The target is a metal-binding protein from Natrialbaceae.

Target sequence: MRSQEYVQLHALLEEIRSTVDGDQYMTDAFAAYDTQPIRPAHVHRSKADHRRAIFLLLAGIRDTIDARTTAEVAARY

Starting antibody Fv, with heavy (HC) and light (LC) chains each numbered sequentially: VH: EVQLVQSGAEVKKPGSSVKVSCKASGYDFTYYFMHWVRQAPGQGLEWIGEIGSFLGLTKYNQKFKDRATLTVDKSTSTAYMELSSLRSEDTAVYYCARPERGYGYSYLPVWGQGTLVTVSS VL: DIQMTQSPSSVSASVGDRVTITCKASQSISNYLAWYQQKPGKSPKLLIYKAGNLQSGVPSRFSDSGSGTDFTLTISSLQPEDFATYFCQQYYSKRLTFGGGTKVEIK

Here is the predicted structure of the unmutated complex.
Amino acid sequence: MRSQEYVQLHALLEEIRSTVDGDQYMTDAFAAYDTQPIRPAHVHRSKADHRRAIFLLLAGIRDTIDARTTAEVAARY
Amino acid sequence: EVQLVQSGAEVKKPGSSVKVSCKASGYDFTYYFMHWVRQAPGQGLEWIGEIGSFLGLTKYNQKFKDRATLTVDKSTSTAYMELSSLRSEDTAVYYCARPERGYGYSYLPVWGQGTLVTVSS
Amino acid sequence: DIQMTQSPSSVSASVGDRVTITCKASQSISNYLAWYQQKPGKSPKLLIYKAGNLQSGVPSRFSDSGSGTDFTLTISSLQPEDFATYFCQQYYSKRLTFGGGTKVEIK
């Protein structure tokens, strides 16, 4: 994947995150992403930097979705 | 130089709509969110909503959810705020503002000059 | 929504005075508070973000303190250009909220 494609994927995932992480930024799921400095606007940062940030976003999105699914299943029972 | 330049003042009648533009320059528009904030005369600041410039995904203050529409045009690096069913209490200066980062903790270092919208019969 | 209560609503002060403005959140916002200066007819200007971080170009006479719910902006020695209205803003929540403002005026 080219450098620009990493930046675009980073921006896409950041905006998708905005739809899943509720009204507050403080969740444990996104702590690792939120504390590191790389953002999509840093277009001249390395592919490795953006790739690491992308994996942190994906992990946070997955953990948020898993927590909601677990809570919804528990509420049924 | 990062700049946000807004459209000019508007005078509107109750029940009509207004659409304010905010043209961005000096940065890559698609990698930032844009916020909209208003200020009634002699009053504090009130957040209307935010929009991501990459996909156009929005979040609104519940107060404005049914009347406000935020959009972006990536080809012109311009954000828009439309407010419908205007009332006299909507008279305010409307600001666009950009956060320091893309998505995230939104303190607002960059502001447009403001657009006065006056709603009167 | 997180309510931001700001006091006092106005302060009369002289050049050289120490001015203190307080801001209280209805729930903990950790340190996610920003302070703005606004002069008549102008848009807000960011002074401080993430409680304690001075925006570039802002004089060192501006400082803040606090975390959780209680925050303070201090101007250590008021200058003529500091007569303005000051707002706090929380950004702990996506749903941004602002304090009602404190007008600092010449005595």

All structures and binding outcomes here are predicted, not measured.

## Step 1: HC G52->L, LC Y92->L

HC G52 in CDR-H2 grazes target E15, and LC Y92 in CDR-L3 rests against target Q24 and M26. Here the pair sharply lowers predicted binding relative to the starting design, which remains the template. No reliable pose emerges. Crowding near E15 or loss of the aromatic ring could be responsible.

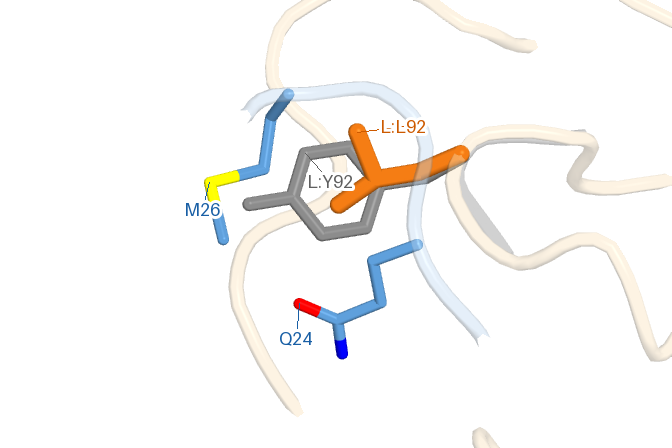
LC Y92->L is overlaid on the template pose, with the old side chain gray, the new one orange, and target Q24 and M26 blue. These views use one predicted model apiece and draw its polar contacts as dashes; the discussion ignores those that don't recur across predictions.

## Step 2: HC G52->R, LC Y91->I

HC G52 lies beside target E15, while LC Y91 brushes target Y25. As far as predicted binding goes, these substitutions are strongly detrimental. The binder cannot be placed with confidence, possibly because HC position 52 lacks room for a large side chain.

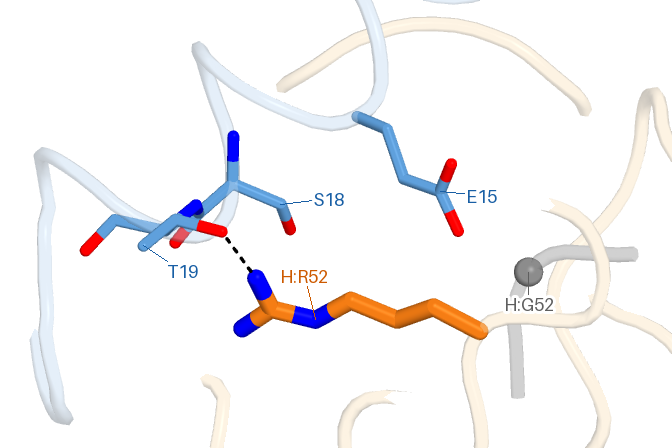
HC G52->R is shown with target E15, S18 and T19.

## Step 3: HC G104->R, LC K94->G

HC G104 in CDR-H3 just reaches target Y25. LC K94 hydrogen-bonds to the target backbone at S18, G22 and D23, forms a salt bridge with D21 and lies against Y25. If we introduce both substitutions, we see much looser predicted binding. No dependable pose results. Glycine cannot supply the lysine's side-chain bonds, and arginine may crowd CDR-H3.

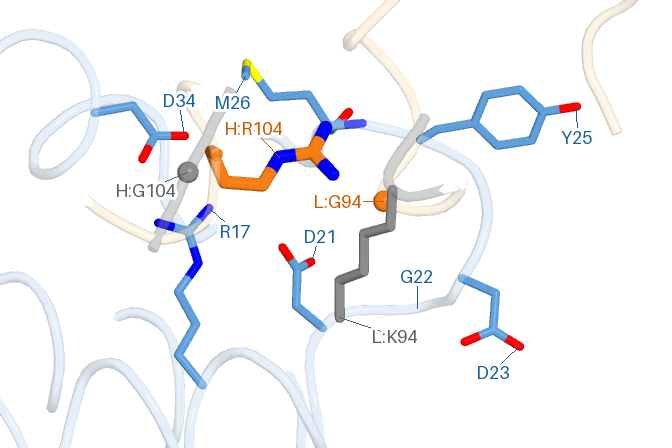
LC K94->G and HC G104->R are shown with target R17, D21, G22, D23 and Y25.

## Step 4: HC F33->Y, LC K94->G

HC F33 in CDR-H1 sits against target E15 and S18, and LC K94 holds the loop that follows them. Against the target, this variant is predicted to perform far worse than the template. Its pose is unresolved. Losing the lysine is a plausible cause, although the added hydroxyl may also fit poorly.

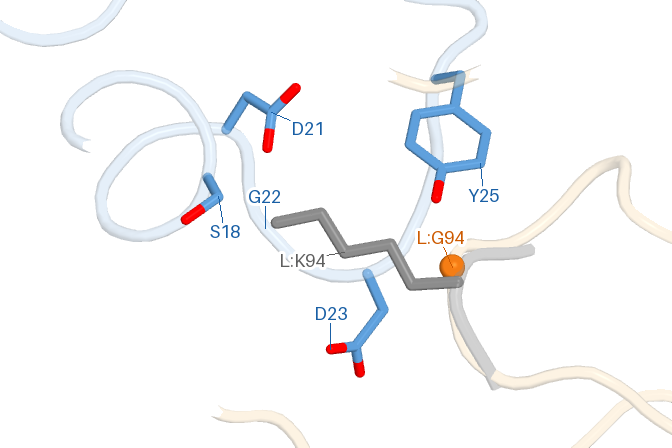
LC K94->G is overlaid on the template pose near target S18, D21, G22, D23 and Y25.

## Step 5: HC F54->W, HC L55->K

In CDR-H2, HC F54 covers target Q8, A11 and L12, and HC L55 meets L12 and E15. Both backbones hydrogen-bond to E15. Here the substitutions greatly lower modelled binding. No convincing complex forms, perhaps because this largely nonpolar helix face suits neither a bigger ring nor a charge.

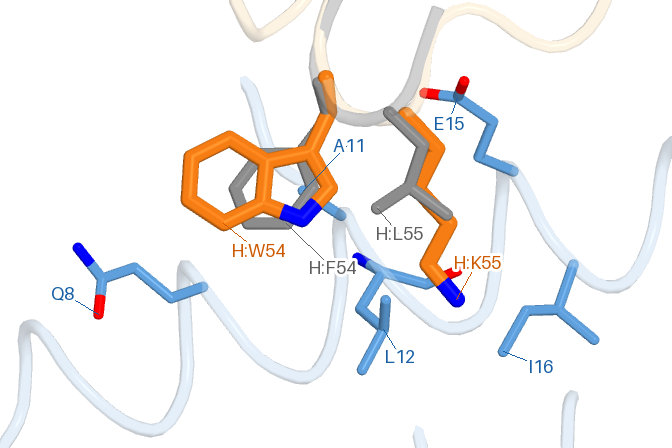
HC F54->W and HC L55->K are overlaid on the template pose near target Q8, A11, L12 and E15.

## Step 6: HC S53->T, LC S93->E

HC S53 lightly contacts target E15, and LC S93 hydrogen-bonds to the backbone of target D23. For predicted binding, the pair is beneficial, and the variant becomes the template.

HC T53 stays marginal, while LC E93 gives up the hydrogen bond and leans on target Q24. The salt bridges from LC K94 to target D21 and from LC R95 to target D23 disappear. These contacts do not explain the gain.

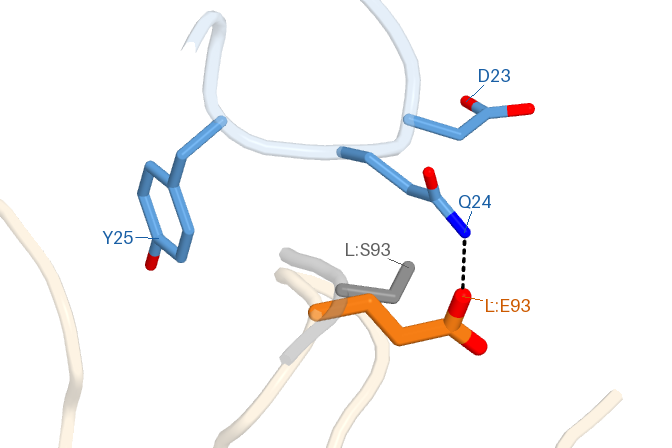
LC S93->E is shown with target D23, Q24 and Y25.

## Step 7: HC Y103->F, LC R95->P

HC Y103 nestles among target E14, R17, S18 and Y25, hydrogen-bonding to D21 and, through its backbone, to E14. LC R95 now only skims target D23. If we make both substitutions, expected binding is far looser. The pose is uncertain. Phenylalanine lacks the hydroxyl that bonds to D21, and proline may distort CDR-L3.

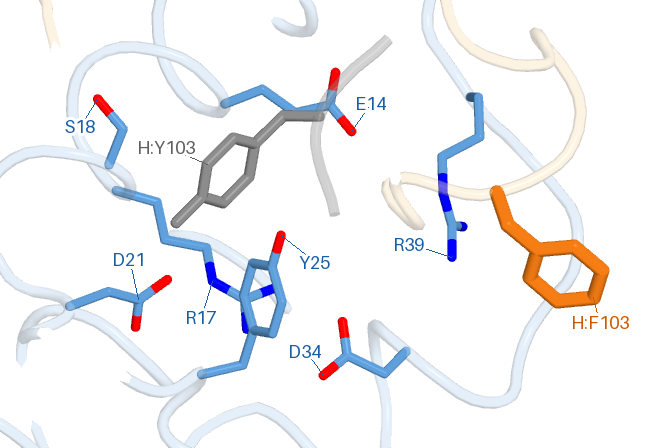
HC Y103->F is overlaid on the template pose near target E14, R17, S18, D21 and Y25.

## Step 8: HC G104->R, LC K94->R

In this template, the HC G104 backbone hydrogen-bonds to target Y25, and LC K94 bonds to the target backbone at S18, G22 and D23. The variant is predicted to fare much worse than the template. No trustworthy pose is found. Since LC K94->R preserves charge, replacing the small, flexible glycine seems the likelier cause.

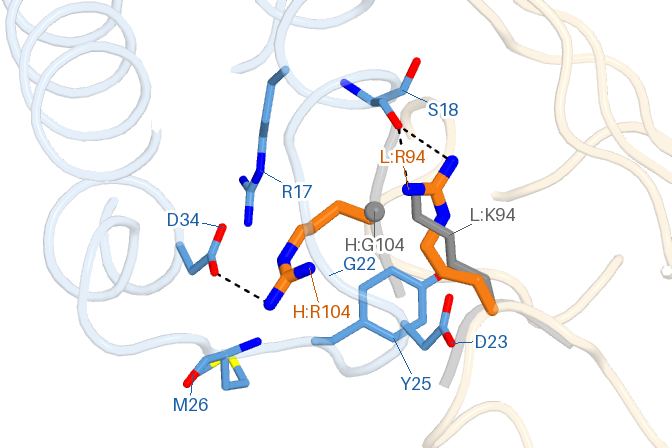
LC K94->R and HC G104->R are shown with target R17, S18, D23, Y25 and D34.

## Step 9: HC G56->N, HC G104->L

Both glycines make backbone hydrogen bonds, HC G56 to target E15 and HC G104 to target Y25. Here replacing them steeply lowers computed binding. The model settles on no clear pose. Either loop may need the tight spacing or backbone angles that glycine allows.

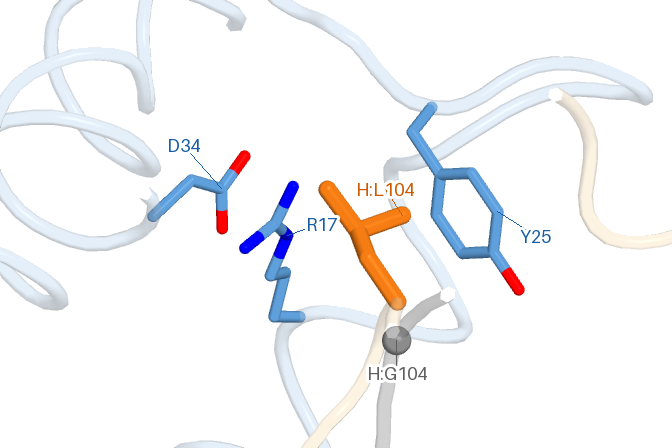
HC G104->L is overlaid on the template pose near target R17, Y25 and D34.

## Step 10: HC Y105->H, LC E93->Y

HC Y105 in CDR-H3 lies against target Y25, and LC E93 against target Q24. As far as modelled binding goes, the pair is detrimental.

HC H105 shifts to target M26, and HC G104 loses its bond to Y25. LC Y93 retains the Q24 contact, while LC Y92 gains hydrogen bonds to Q24 and Y25. Loosening the hold of CDR-H3 on Y25 may outweigh those gains.

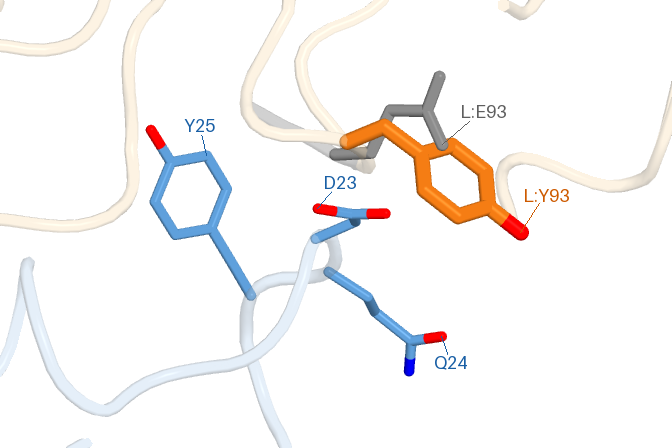
LC E93->Y is shown with target D23, Q24 and Y25.

## Step 11: HC G104->R, LC K94->G

The step 3 pair recurs on the current template, where HC G104 bonds to target Y25 and LC K94 to target S18, G22 and D23. If we introduce it here, predicted binding is again much looser. No reliable pose appears, suggesting that the step 6 substitutions cannot compensate.

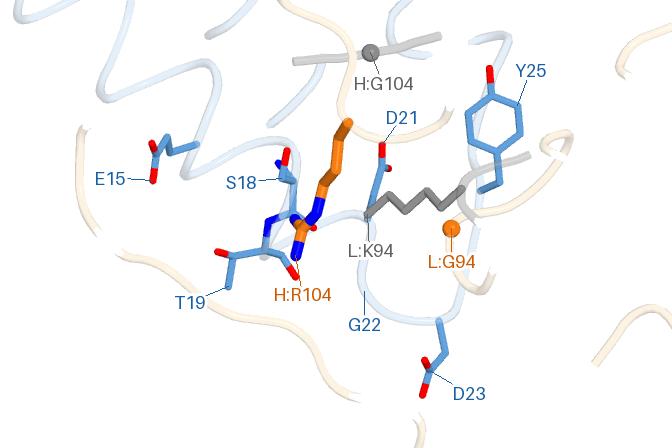
LC K94->G and HC G104->R are shown with target S18, D21, G22, D23 and Y25.

## Step 12: HC G52->K, HC Y105->M

HC G52 borders target E15, and HC Y105 rests on target Y25. Against the target, the modelled variant performs far worse than the template. Its placement is uncertain. Even lysine, whose charge complements E15, fares like leucine and arginine at HC position 52. This suggests a size limit, although none is tested alone.

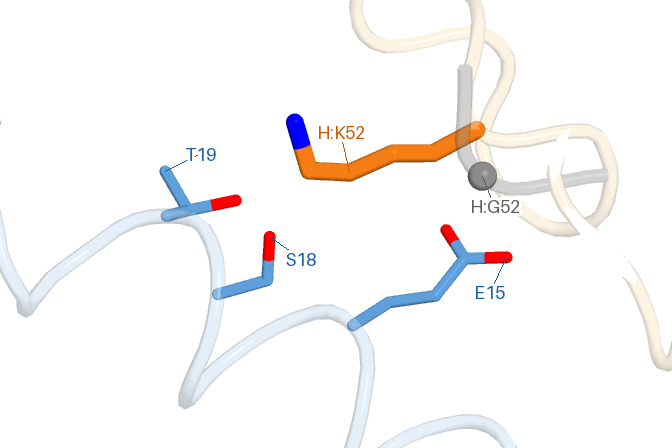
HC G52->K is shown with target E15, S18 and T19.

## Step 13: HC T58->A, LC K94->R

HC T58 in CDR-H2 has no persistent target contact. LC K94 bonds to target S18, G22 and D23 and touches D21 and Y25. Here the pair raises predicted binding and is carried forward.

HC A58 remains out of contact. LC R94 keeps the S18 and D23 bonds, loses that to G22, and lies along S18, D23 and Y25. HC Y105 gains contact with target D34, while HC G104 loses its Y25 bond. Arginine's broad, charged tip may suit this acidic loop, though the alanine could also contribute. Its acceptance here further implicates HC G104->R in step 8.

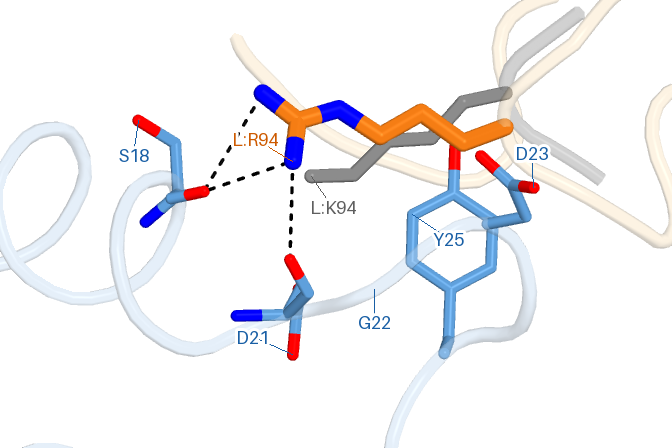
LC K94->R is shown with target S18, D21, G22, D23 and Y25.

## Step 14: HC T30->A, LC Q55->A

HC T30 in CDR-H1 grazes target A11, and LC Q55 in CDR-L2 makes no stable contact. In terms of expected binding, the substitutions are beneficial, and both join the template. Neither alanine changes the contacts, which leaves the gain unexplained.

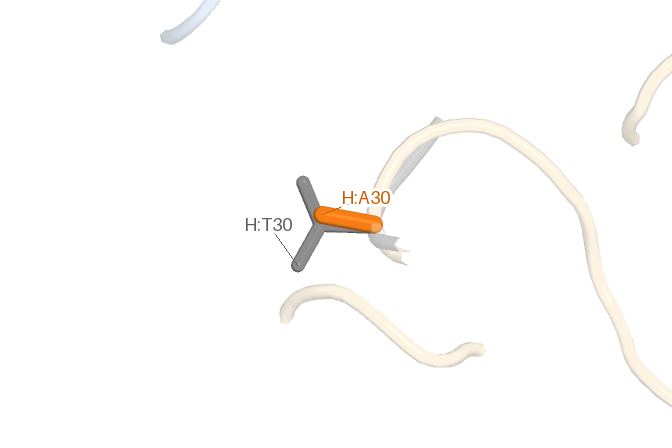
HC T30->A is shown, with no target residue near enough to draw.

## Step 15: HC Y31->E, HC Y32->E

In CDR-H1, HC Y31 spans target V7, A11, P40, A41 and V43, and HC Y32 meets A41. If we introduce both glutamates, we see far looser computed binding.

HC E31 retains only V7 and P40, while HC E32 still meets A41. Elsewhere, HC Y103 gains packing against target D21, and LC R94 loses packing against target S18. Carboxylates are probably poor replacements for aromatic rings on this hydrophobic patch.

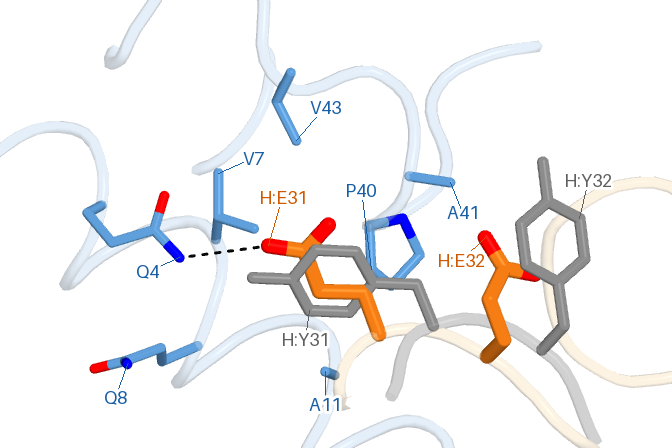
HC Y31->E and HC Y32->E are shown with target V7, A11, P40, A41 and V43.

## Step 16: HC T53->V, LC E93->S

HC T53 skims target E15, and LC E93 now only brushes target D23, Q24 and Y25. The variant is predicted to perform about on par with the template, which is retained.

HC V53 stays marginal, and LC S93 hydrogen-bonds to Q24. HC R101 gains packing against target R39, while HC L57 loses it at target T19. These small changes may offset one another.

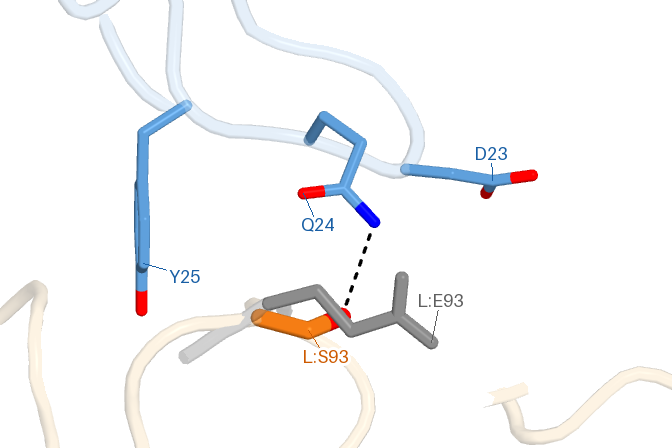
LC E93->S is shown with target D23, Q24 and Y25.

## The resulting design

The best design comes from step 14 and is predicted to bind far better than the start. It carries HC T30->A, S53->T and T58->A, with LC Q55->A, S93->E and K94->R.

Final sequence: VH: EVQLVQSGAEVKKPGSSVKVSCKASGYDFAYYFMHWVRQAPGQGLEWIGEIGTFLGLAKYNQKFKDRATLTVDKSTSTAYMELSSLRSEDTAVYYCARPERGYGYSYLPVWGQGTLVTVSS VL: DIQMTQSPSSVSASVGDRVTITCKASQSISNYLAWYQQKPGKSPKLLIYKAGNLASGVPSRFSDSGSGTDFTLTISSLQPEDFATYFCQQYYERRLTFGGGTKVEIK

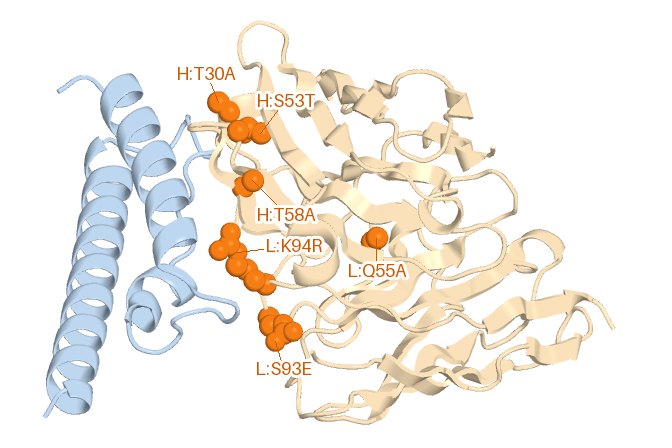
The final complex shows the target in pale blue, the binder in pale orange and the substituted side chains as orange spheres.

Because substitutions come in pairs, preferences at single positions are inferences. The predictions favor aromatic rings at HC 31 and 32 over the hydrophobic patch around target A41. Along the target helix, they favor HC F33, F54 and L55, with the backbone of HC 54 to 57 bonding to E15. Around target D21 to Y25, they favor tyrosines at HC 103 and 105 and a long, positive side chain at LC 94, while the untested HC K59 pairs with D23. HC 53 and LC 93 allow some variety.

The predictions disfavor bulky replacements for HC G52 or G104, charges on the hydrophobic patches, and removal of the LC 94 side chain.